Changing a minibinder against a Cyclobacteriaceae cAMP-binding domain

The target is the cAMP-binding domain of CRP or a regulatory subunit of cAMP-dependent protein kinases, from Cyclobacteriaceae.

Target sequence: MKNLPFEILGNKNYAHLGNQVSELEMDKGVFLYQPPQRITPIYEIVQGSVKIGAYSPEGDEVCYDILKPGDFFGNLQYLNGQFSEFSKTLTSARLRAYDHSFFKKIILEIPEIGEWFNYQVVSRWCRAEDRLFAVRSLDAIEKVKRILPHFQETISDAQGINHHLMSLITYQDIADLTGLTRQTVSKVLKDELVGRPKLSGRTRQKA

Starting binder: MDEEKRERIRRYIRVFRQFPDRAERRFRRLRGHKGGDNPADVELLARRLRQQFYQVISFLEDILRDDEEKS

Predicted complex (target, then binder):
């Protein structure tokens, strides 16, 4: 488990975070932001899962990412015309919302948080770069195989119910993440998952 | 003390400015492959990646600018 900003702040005795970091609880299927909204806090997922996406010209959802506990999201820096994503809960979710100015401050003032941020940026770049090259160089089976491990994790929602991440996403979400058609994804998953234990639906248990 | 903090942020910026060039070199190695049948798609994705990185750099530069106004 990586050191998260909230844990680092606690270790440094930051009192009165309530003005700078808020806690939120959201039901399943709720948008935290969507176009035309462009100003957001920086969100952290404590429990649950969130889908990041955008709308096609036809109005269909296009998945950019599926997030889990420990992930951060939101508009880091508004550059005119460059923020058009939505975020929507896939489960009930507990979140922390960081004031944007405070987030800047702690990156500057607290070296451990600055290094955490640097790691997040490098990690995001590496994933995006690999996705970019996979579009050109891998066949359909390998594209799907490359992303499946990201969804083998079980997470707990805000009600303490466990979910296997694979059960929270659709074939269309996988298609969006791999650059394939939904039909191709469905075929690959059936061919590759025949005879393996199915990890679908939510699992009922306490956190 | 404050200068050490600012120099750390400057170090992050220097490191991050190198990544767009690395991506460009990788894309050149793939030019002419069958995946190159959609060169506009690859170029668009690469541009989006660079824009996202410049957004991060702008964020870090804002941190430095805000701190300098306190000096």
């Amino acid at each position: 488990m990586k050191n998260l900003p909230f844990e680092i702040l606690g270790n440094k005795n930051y009192a009165h975070l309530g003005n700078q970091v808020s806690e939120l609880e959201m039901d399943k299927g709720v948008f935290l932001y969507q176009p035309p909204q462009r100003i957001t806090p920086i969100y952290e997922i404590v429990q649950g899962s969130v889908k990041i996406g955008a709308y096609s010209p036809e109005g269909d959802e296009v998945c950019y990412d599926i997030l889990k506990p420990g992930d951060f999201f939101g508009n880091l820096q508004y550059l005119n015309g460059q923020f058009s994503e939505f975020s929507k809960t896939l489960t009930s979710a507990r979140l922390r919302a960081y004031d944007h100015s405070f987030f800047k401050k702690i990156i500057l003032e607290i070296p451990e948080i600055g290094e955490w941020f640097n790691y997040q940026v490098v990690s995001r770049w590496c994933r995006a770069e690999d996705r970019l090259f996979a579009v050109r160089s891998l066949d359909a089976i390998e594209k799907v195989k490359r992303i499946l491990p990201h969804f083998q994790e079980t997470i707990s929602d805000a009600q303490g119910i466990n979910h296997h991440l694979m059960s929270l996403i659709t074939y269309q979400d996988i298609a969006d993440l791999t650059g394939l058609t939904r039909q191709t994804v469905s075929k690959v998953l059936k061919d590759e998952l025949v005879g393996r234990p199915k990890l679908s639906g939510r699992t009922r248990q306490k956190a | 003390m404050d200068e050490e903090k600012r120099e750390r942020i400057r170090r992050y910026i220097r490191v991050f400015r190198q990544f767009p060039d690395r991506a460009e070199r990788r894309f050149r190695r793939l030019r002419g492959h069958k995946g190159g049948d959609n060169p506009a798609d690859v170029e668009l994705l690469a541009r989006r990646l660079r824009q996202q990185f410049y957004q991060v750099i702008s964020f870090l530069e804002d941190i430095l600018r805000d701190d300098e106004e306190k000096s």

Every structure and every effect on binding described here is a computer prediction, not a measurement.

What does F53W+F59E do, when the binder's F53 touches target V121 and W125, and its F59 sits among target L76, H100, F103, K104, I107 and F117? The variant is far less likely to bind, by the model, which cannot place it reliably. Burying a charge in that largely nonpolar pocket is a plausible cause, though W53 may contribute. The starting design remains the incumbent, the best so far.

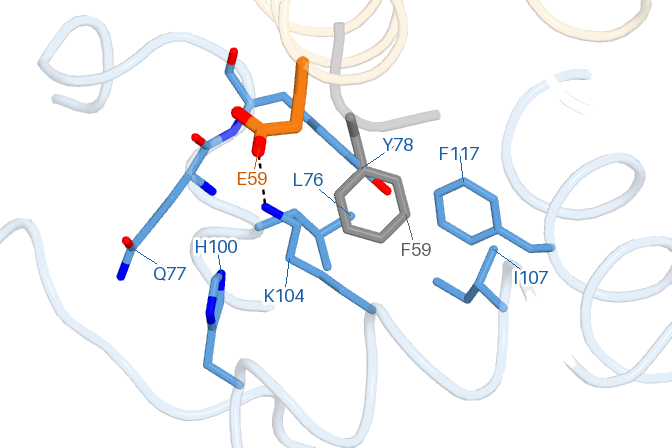
F59E beside target L76, H100, K104, I107 and F117, with the old side chain gray, the new one orange and target residues blue. Each close-up shows one of several predicted models, with close polar atoms joined by dashes; a bond that most other predictions lack is treated as absent in the text.

How does D41L fare, replacing a binder aspartate with no lasting target contact? It is predicted to bind more tightly and becomes the incumbent. L41 rests against target D176, so the change probably adds packing while removing a negative charge near an acidic residue.

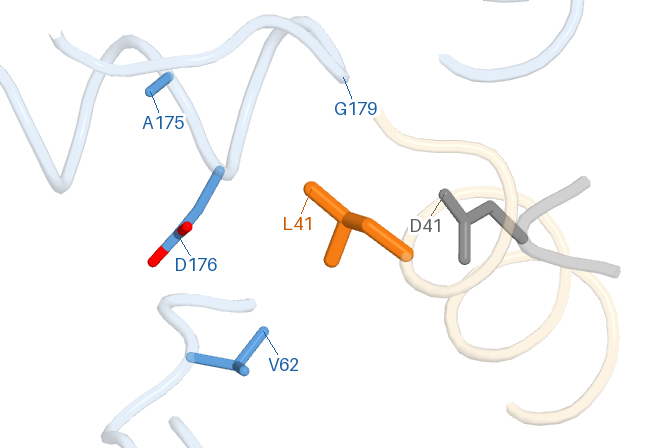
D41L near target V62, D176 and G179, with the old binder laid onto the new pose.

What about A23L+F53Y, where the binder's A23 grazes target E129 and its F53 lies against target W125? Predicted binding tightens again, and both changes carry forward. L23 reaches target E129 and F133, while Y53 keeps W125 and hydrogen-bonds to E129. Either the fuller packing or the new bond could be responsible.

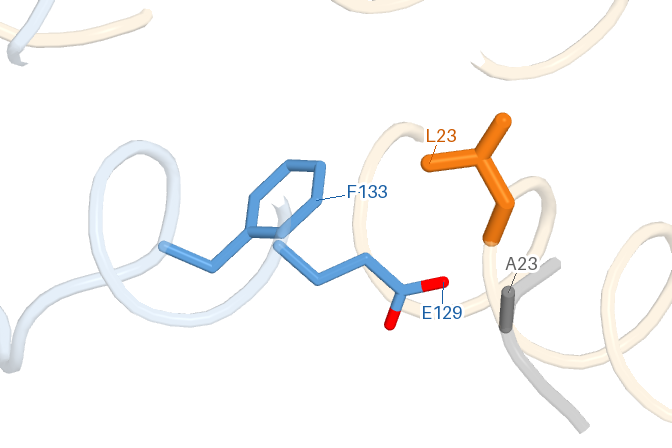
A23L with target E129 and F133.

The binder's R26 pairs with target E129 and D130, N38 bonds to the target's G179 backbone, L49 meets target A128 and E129, and F59 fills its pocket. What follows from R26E+N38K+L49I+F59K? By the model, binding becomes far less likely, with no dependable pose, so the incumbent stays. E26 would face acidic partners and K59 would bury a charge, but this step cannot separate the causes.

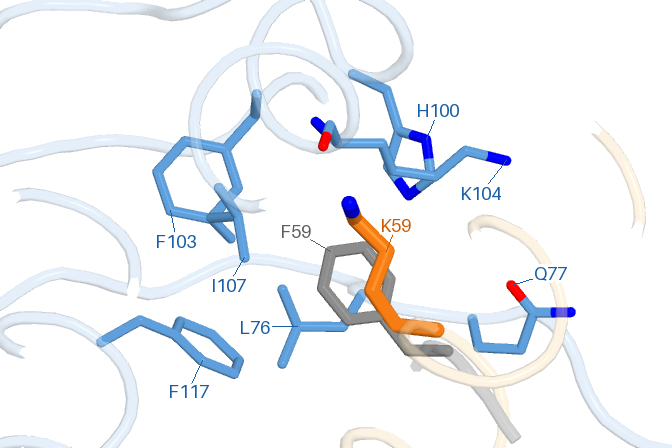
F59K among target L76, F103, I107 and F117, with the variant laid onto the earlier design's pose.

The binder's F19 touches target V122, W125 and C126, so what does F19Y do? Predicted binding is essentially unchanged, and F19 stays. Y19 keeps only W125, suggesting that an aromatic ring against this tryptophan supplies much of what the position offers.

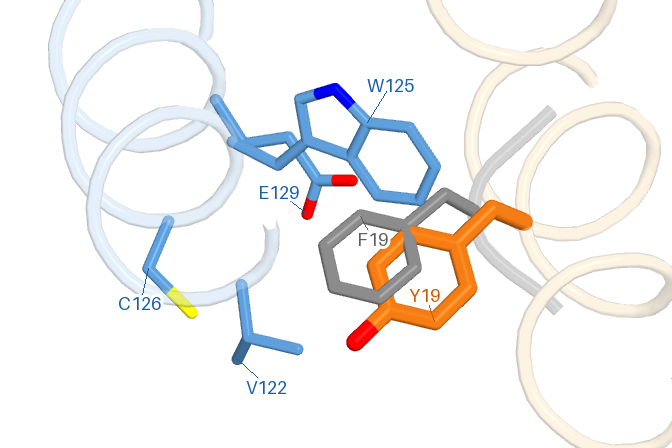
F19Y with target V122, W125 and C126.

How does K5R+P20Y+A40E+L45Q compare, when the binder's K5 touches target E109, P20 and A40 have no steady partners, and L45 meets target Y64 and L132? This variant is predicted to bind more tightly and takes over as incumbent. R5 shifts to target L108, Y20 brushes target W125, and E40 makes no steady contact. Q45 keeps the leucine's partners and adds hydrogen bonds to the target backbone at C63 and D176. Those bonds are an attractive explanation, although no change is tested alone. Y53's bond to target E129 disappears, so it seems dispensable.

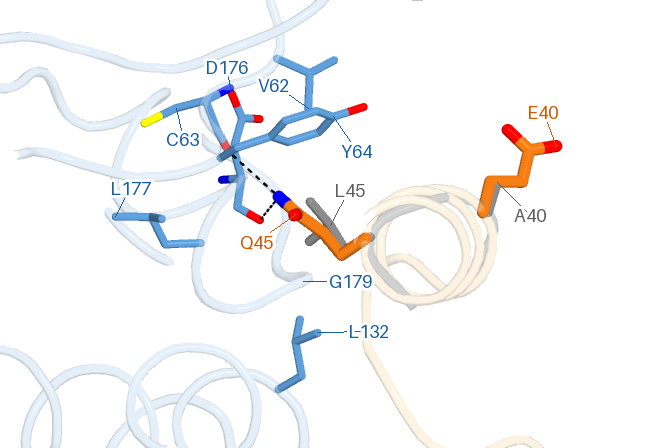
L45Q and A40E, shown with target C63, Y64, L132 and D176.

What happens with R8E+L44V, given that the binder's R8 bonds to the target backbone at I107 and L108, and its L44 touches target V62? The pair is predicted to bind more weakly and is dropped. E8 only skims target P111, and V44 only skims target Y64. Glutamate cannot donate hydrogen bonds to backbone carbonyls, and valine has less reach, so both may cost something, even though the binder's R5 takes over the backbone bonds.

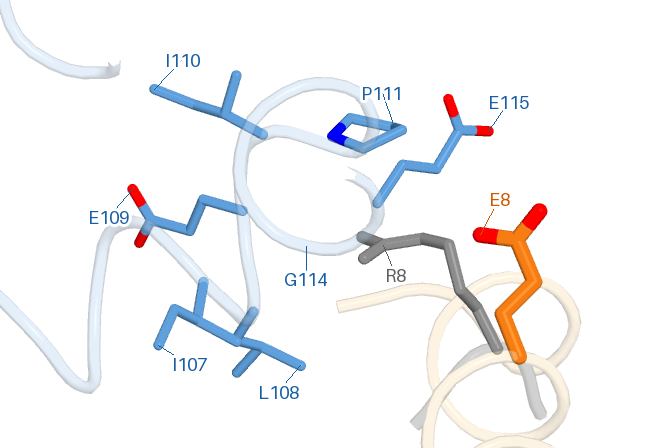
R8E with target I107, L108 and P111.

Where does F19M+Q45V+S58T+I63Y lead? On the binder, F19 and Q45 hold the contacts just described, S58 bonds to target Q77, and I63 lies against target K104, I107 and L108. Predicted binding is much weaker, and the incumbent stands. M19 loses W125, V45 loses the backbone bonds, T58 leaves Q77, and Y63 keeps only L108. These losses probably add up.

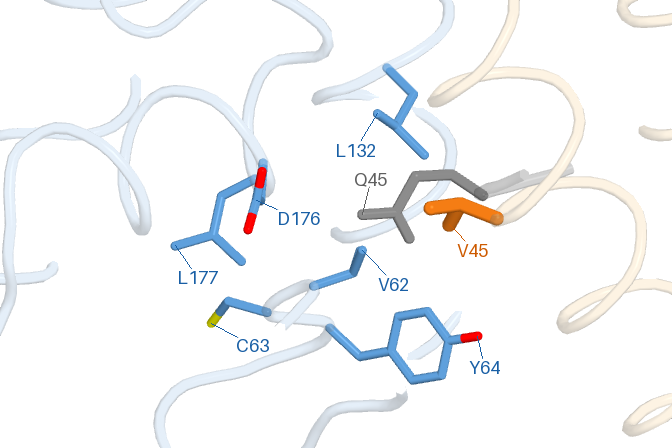
Q45V with target C63, Y64, L132 and D176.

The binder's Y12 bonds to target G114 and E115 and touches N118, while its N38 meets target G179 and L180. What is the effect of Y12M+N38S? The model makes binding less likely, so neither change is kept. M12 retains only N118, and S38 keeps the G179 backbone bond but loses L180. The missing tyrosine ring and hydroxyl may matter, though the shorter S38 could share the blame.

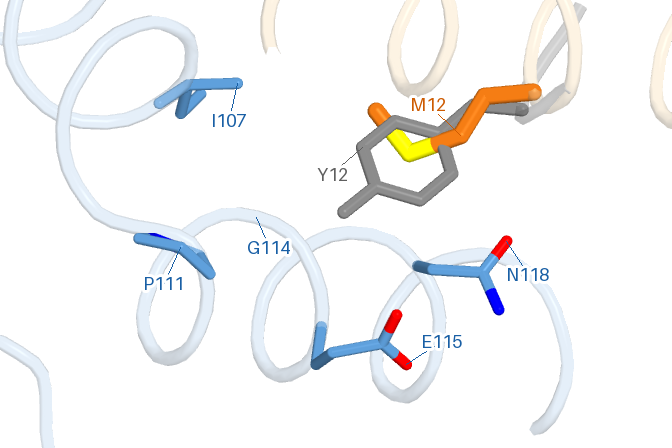
Y12M with target G114, E115 and N118.

How does R11E+L30N+R48M+D67Q do, when the binder's R11 forms a salt bridge with target E115, and its L30, R48 and D67 touch target F133, Y64 and L108 respectively? Weaker binding is predicted, and the incumbent holds. N30, M48 and Q67 keep those partners, with M48 adding target A54, but E11 loses contact. Reversing the charge opposite E115 is the likeliest cause, though it is not isolated.

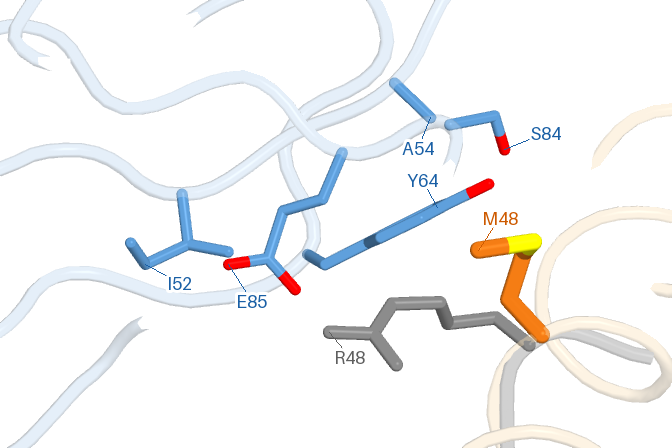
R48M with target A54 and Y64.

What comes of I9W+R26F, where the binder's I9 touches target L108 and its R26 pairs with target E129 and bonds to the F133 backbone? The variant is predicted to bind far more weakly and is set aside. W9 moves to target I107, and the binder's R8 loses its backbone bonds. F26 touches target L132 and F133 but cannot replace arginine's polar links. Both crowding and the lost salt bridge are plausible causes.

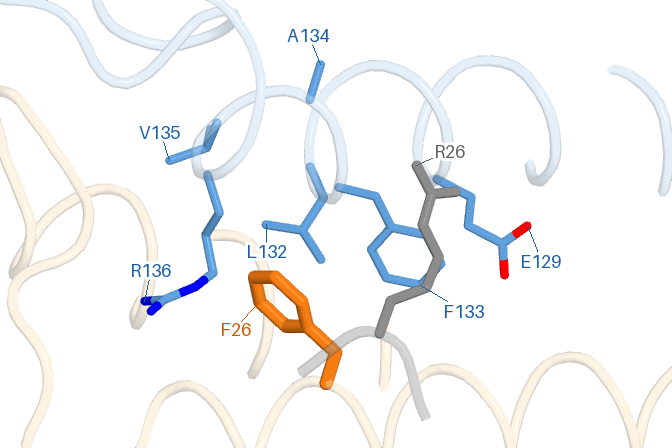
R26F with target E129, L132 and F133.

And R5S+L23K+L41I+I63A? The binder's R5 touches target L108, L23 spans target W125, E129 and F133, L41 meets target D176 and G179, and I63 covers target K104, I107 and L108. Binding is much less likely, by the model, so nothing carries forward. S5 and K23 hardly reach the target, A63 retains only L108, and I41 trades G179 for target V62. Thinner packing at several sites probably explains the drop.

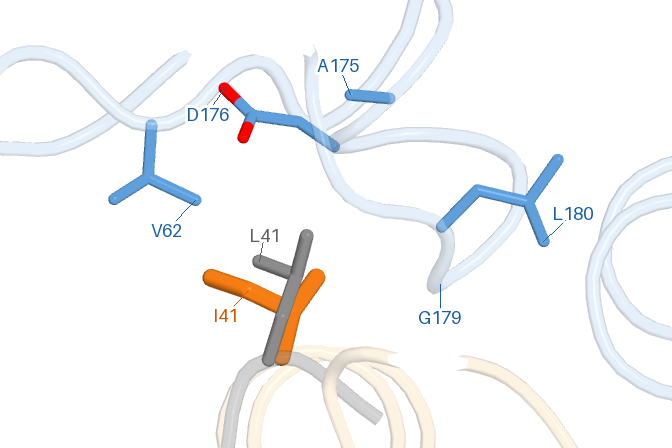
L41I with target V62, D176 and G179.

What does N38Q do in the binder's loop, where N38 bonds to the target's G179 backbone and touches L180? The prediction for binding stays about level, and N38 remains. Q38 keeps those contacts, bonds to the L180 backbone and reaches target T181. Losses elsewhere, including the bond from the binder's D37 to T181, may offset the gains.

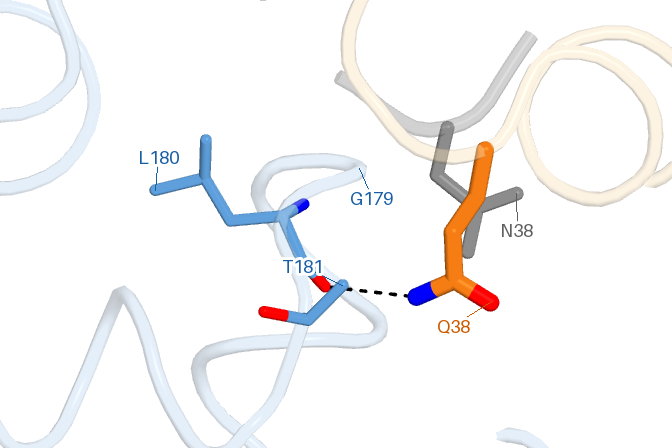
N38Q with target G179, L180 and T181.

How does F59Y fare, adding a hydroxyl to the binder ring that sits among target L76, H100, F103, K104, I107 and F117? It is predicted to bind far more weakly, so F59 stays. Y59 bonds to the K104 backbone but loses H100 and I107. This lone change suggests a snug pocket that accepts polar groups poorly, consistent with the steps containing E59 and K59.

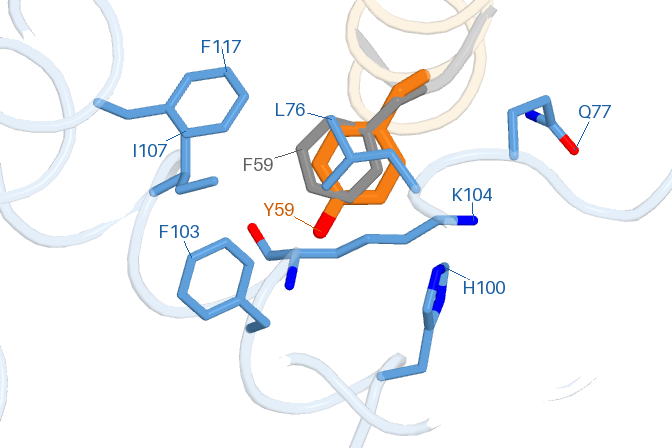
F59Y with target L76, H100, F103, K104, I107 and F117.

What about F19V, at the binder position touching target V122, W125 and C126? Predicted binding weakens, and the change is not kept. V19 makes no steady contact and is probably too short to reach W125, which phenylalanine and tyrosine both touch.

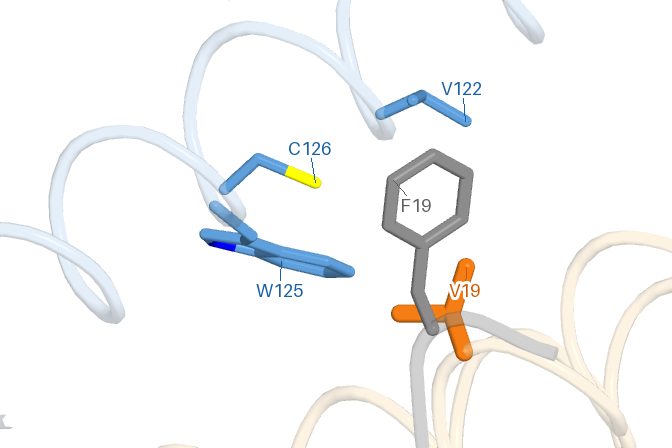
F19V with target V122, W125 and C126.

The best design overall carries K5R+P20Y+A23L+A40E+D41L+L45Q+F53Y. It is predicted to bind far more tightly than the start, with a confidently modelled interface.

Final binder: MDEERRERIRRYIRVFRQFYDRLERRFRRLRGHKGGDNPELVELQARRLRQQYYQVISFLEDILRDDEEKS

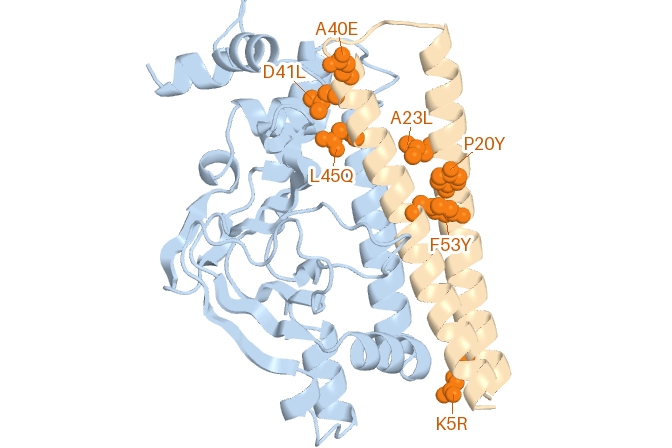
The final complex, with the target pale blue, the binder pale orange and side chains that differ from the start as orange spheres.

The predictions favor a binder with phenylalanine at 59 in the pocket lined by target L76, F103, I107 and F117, an aromatic ring at 19 against target W125, and leucine rather than aspartate at 41 beside target D176. These preferences rest on single changes.

Combined changes give less certain support to the binder's L23 against target F133, I63 against target I107 and L108, and R11 and R26 opposite target E115 and E129. They also favor hydrogen-bond donors that reach the target backbone, as the binder's R8, Y12 and Q45 do. The predictions argue against polar or charged groups at binder position 59, negative charges facing the target's acidic residues, and shortening the side chains that cover its nonpolar patches.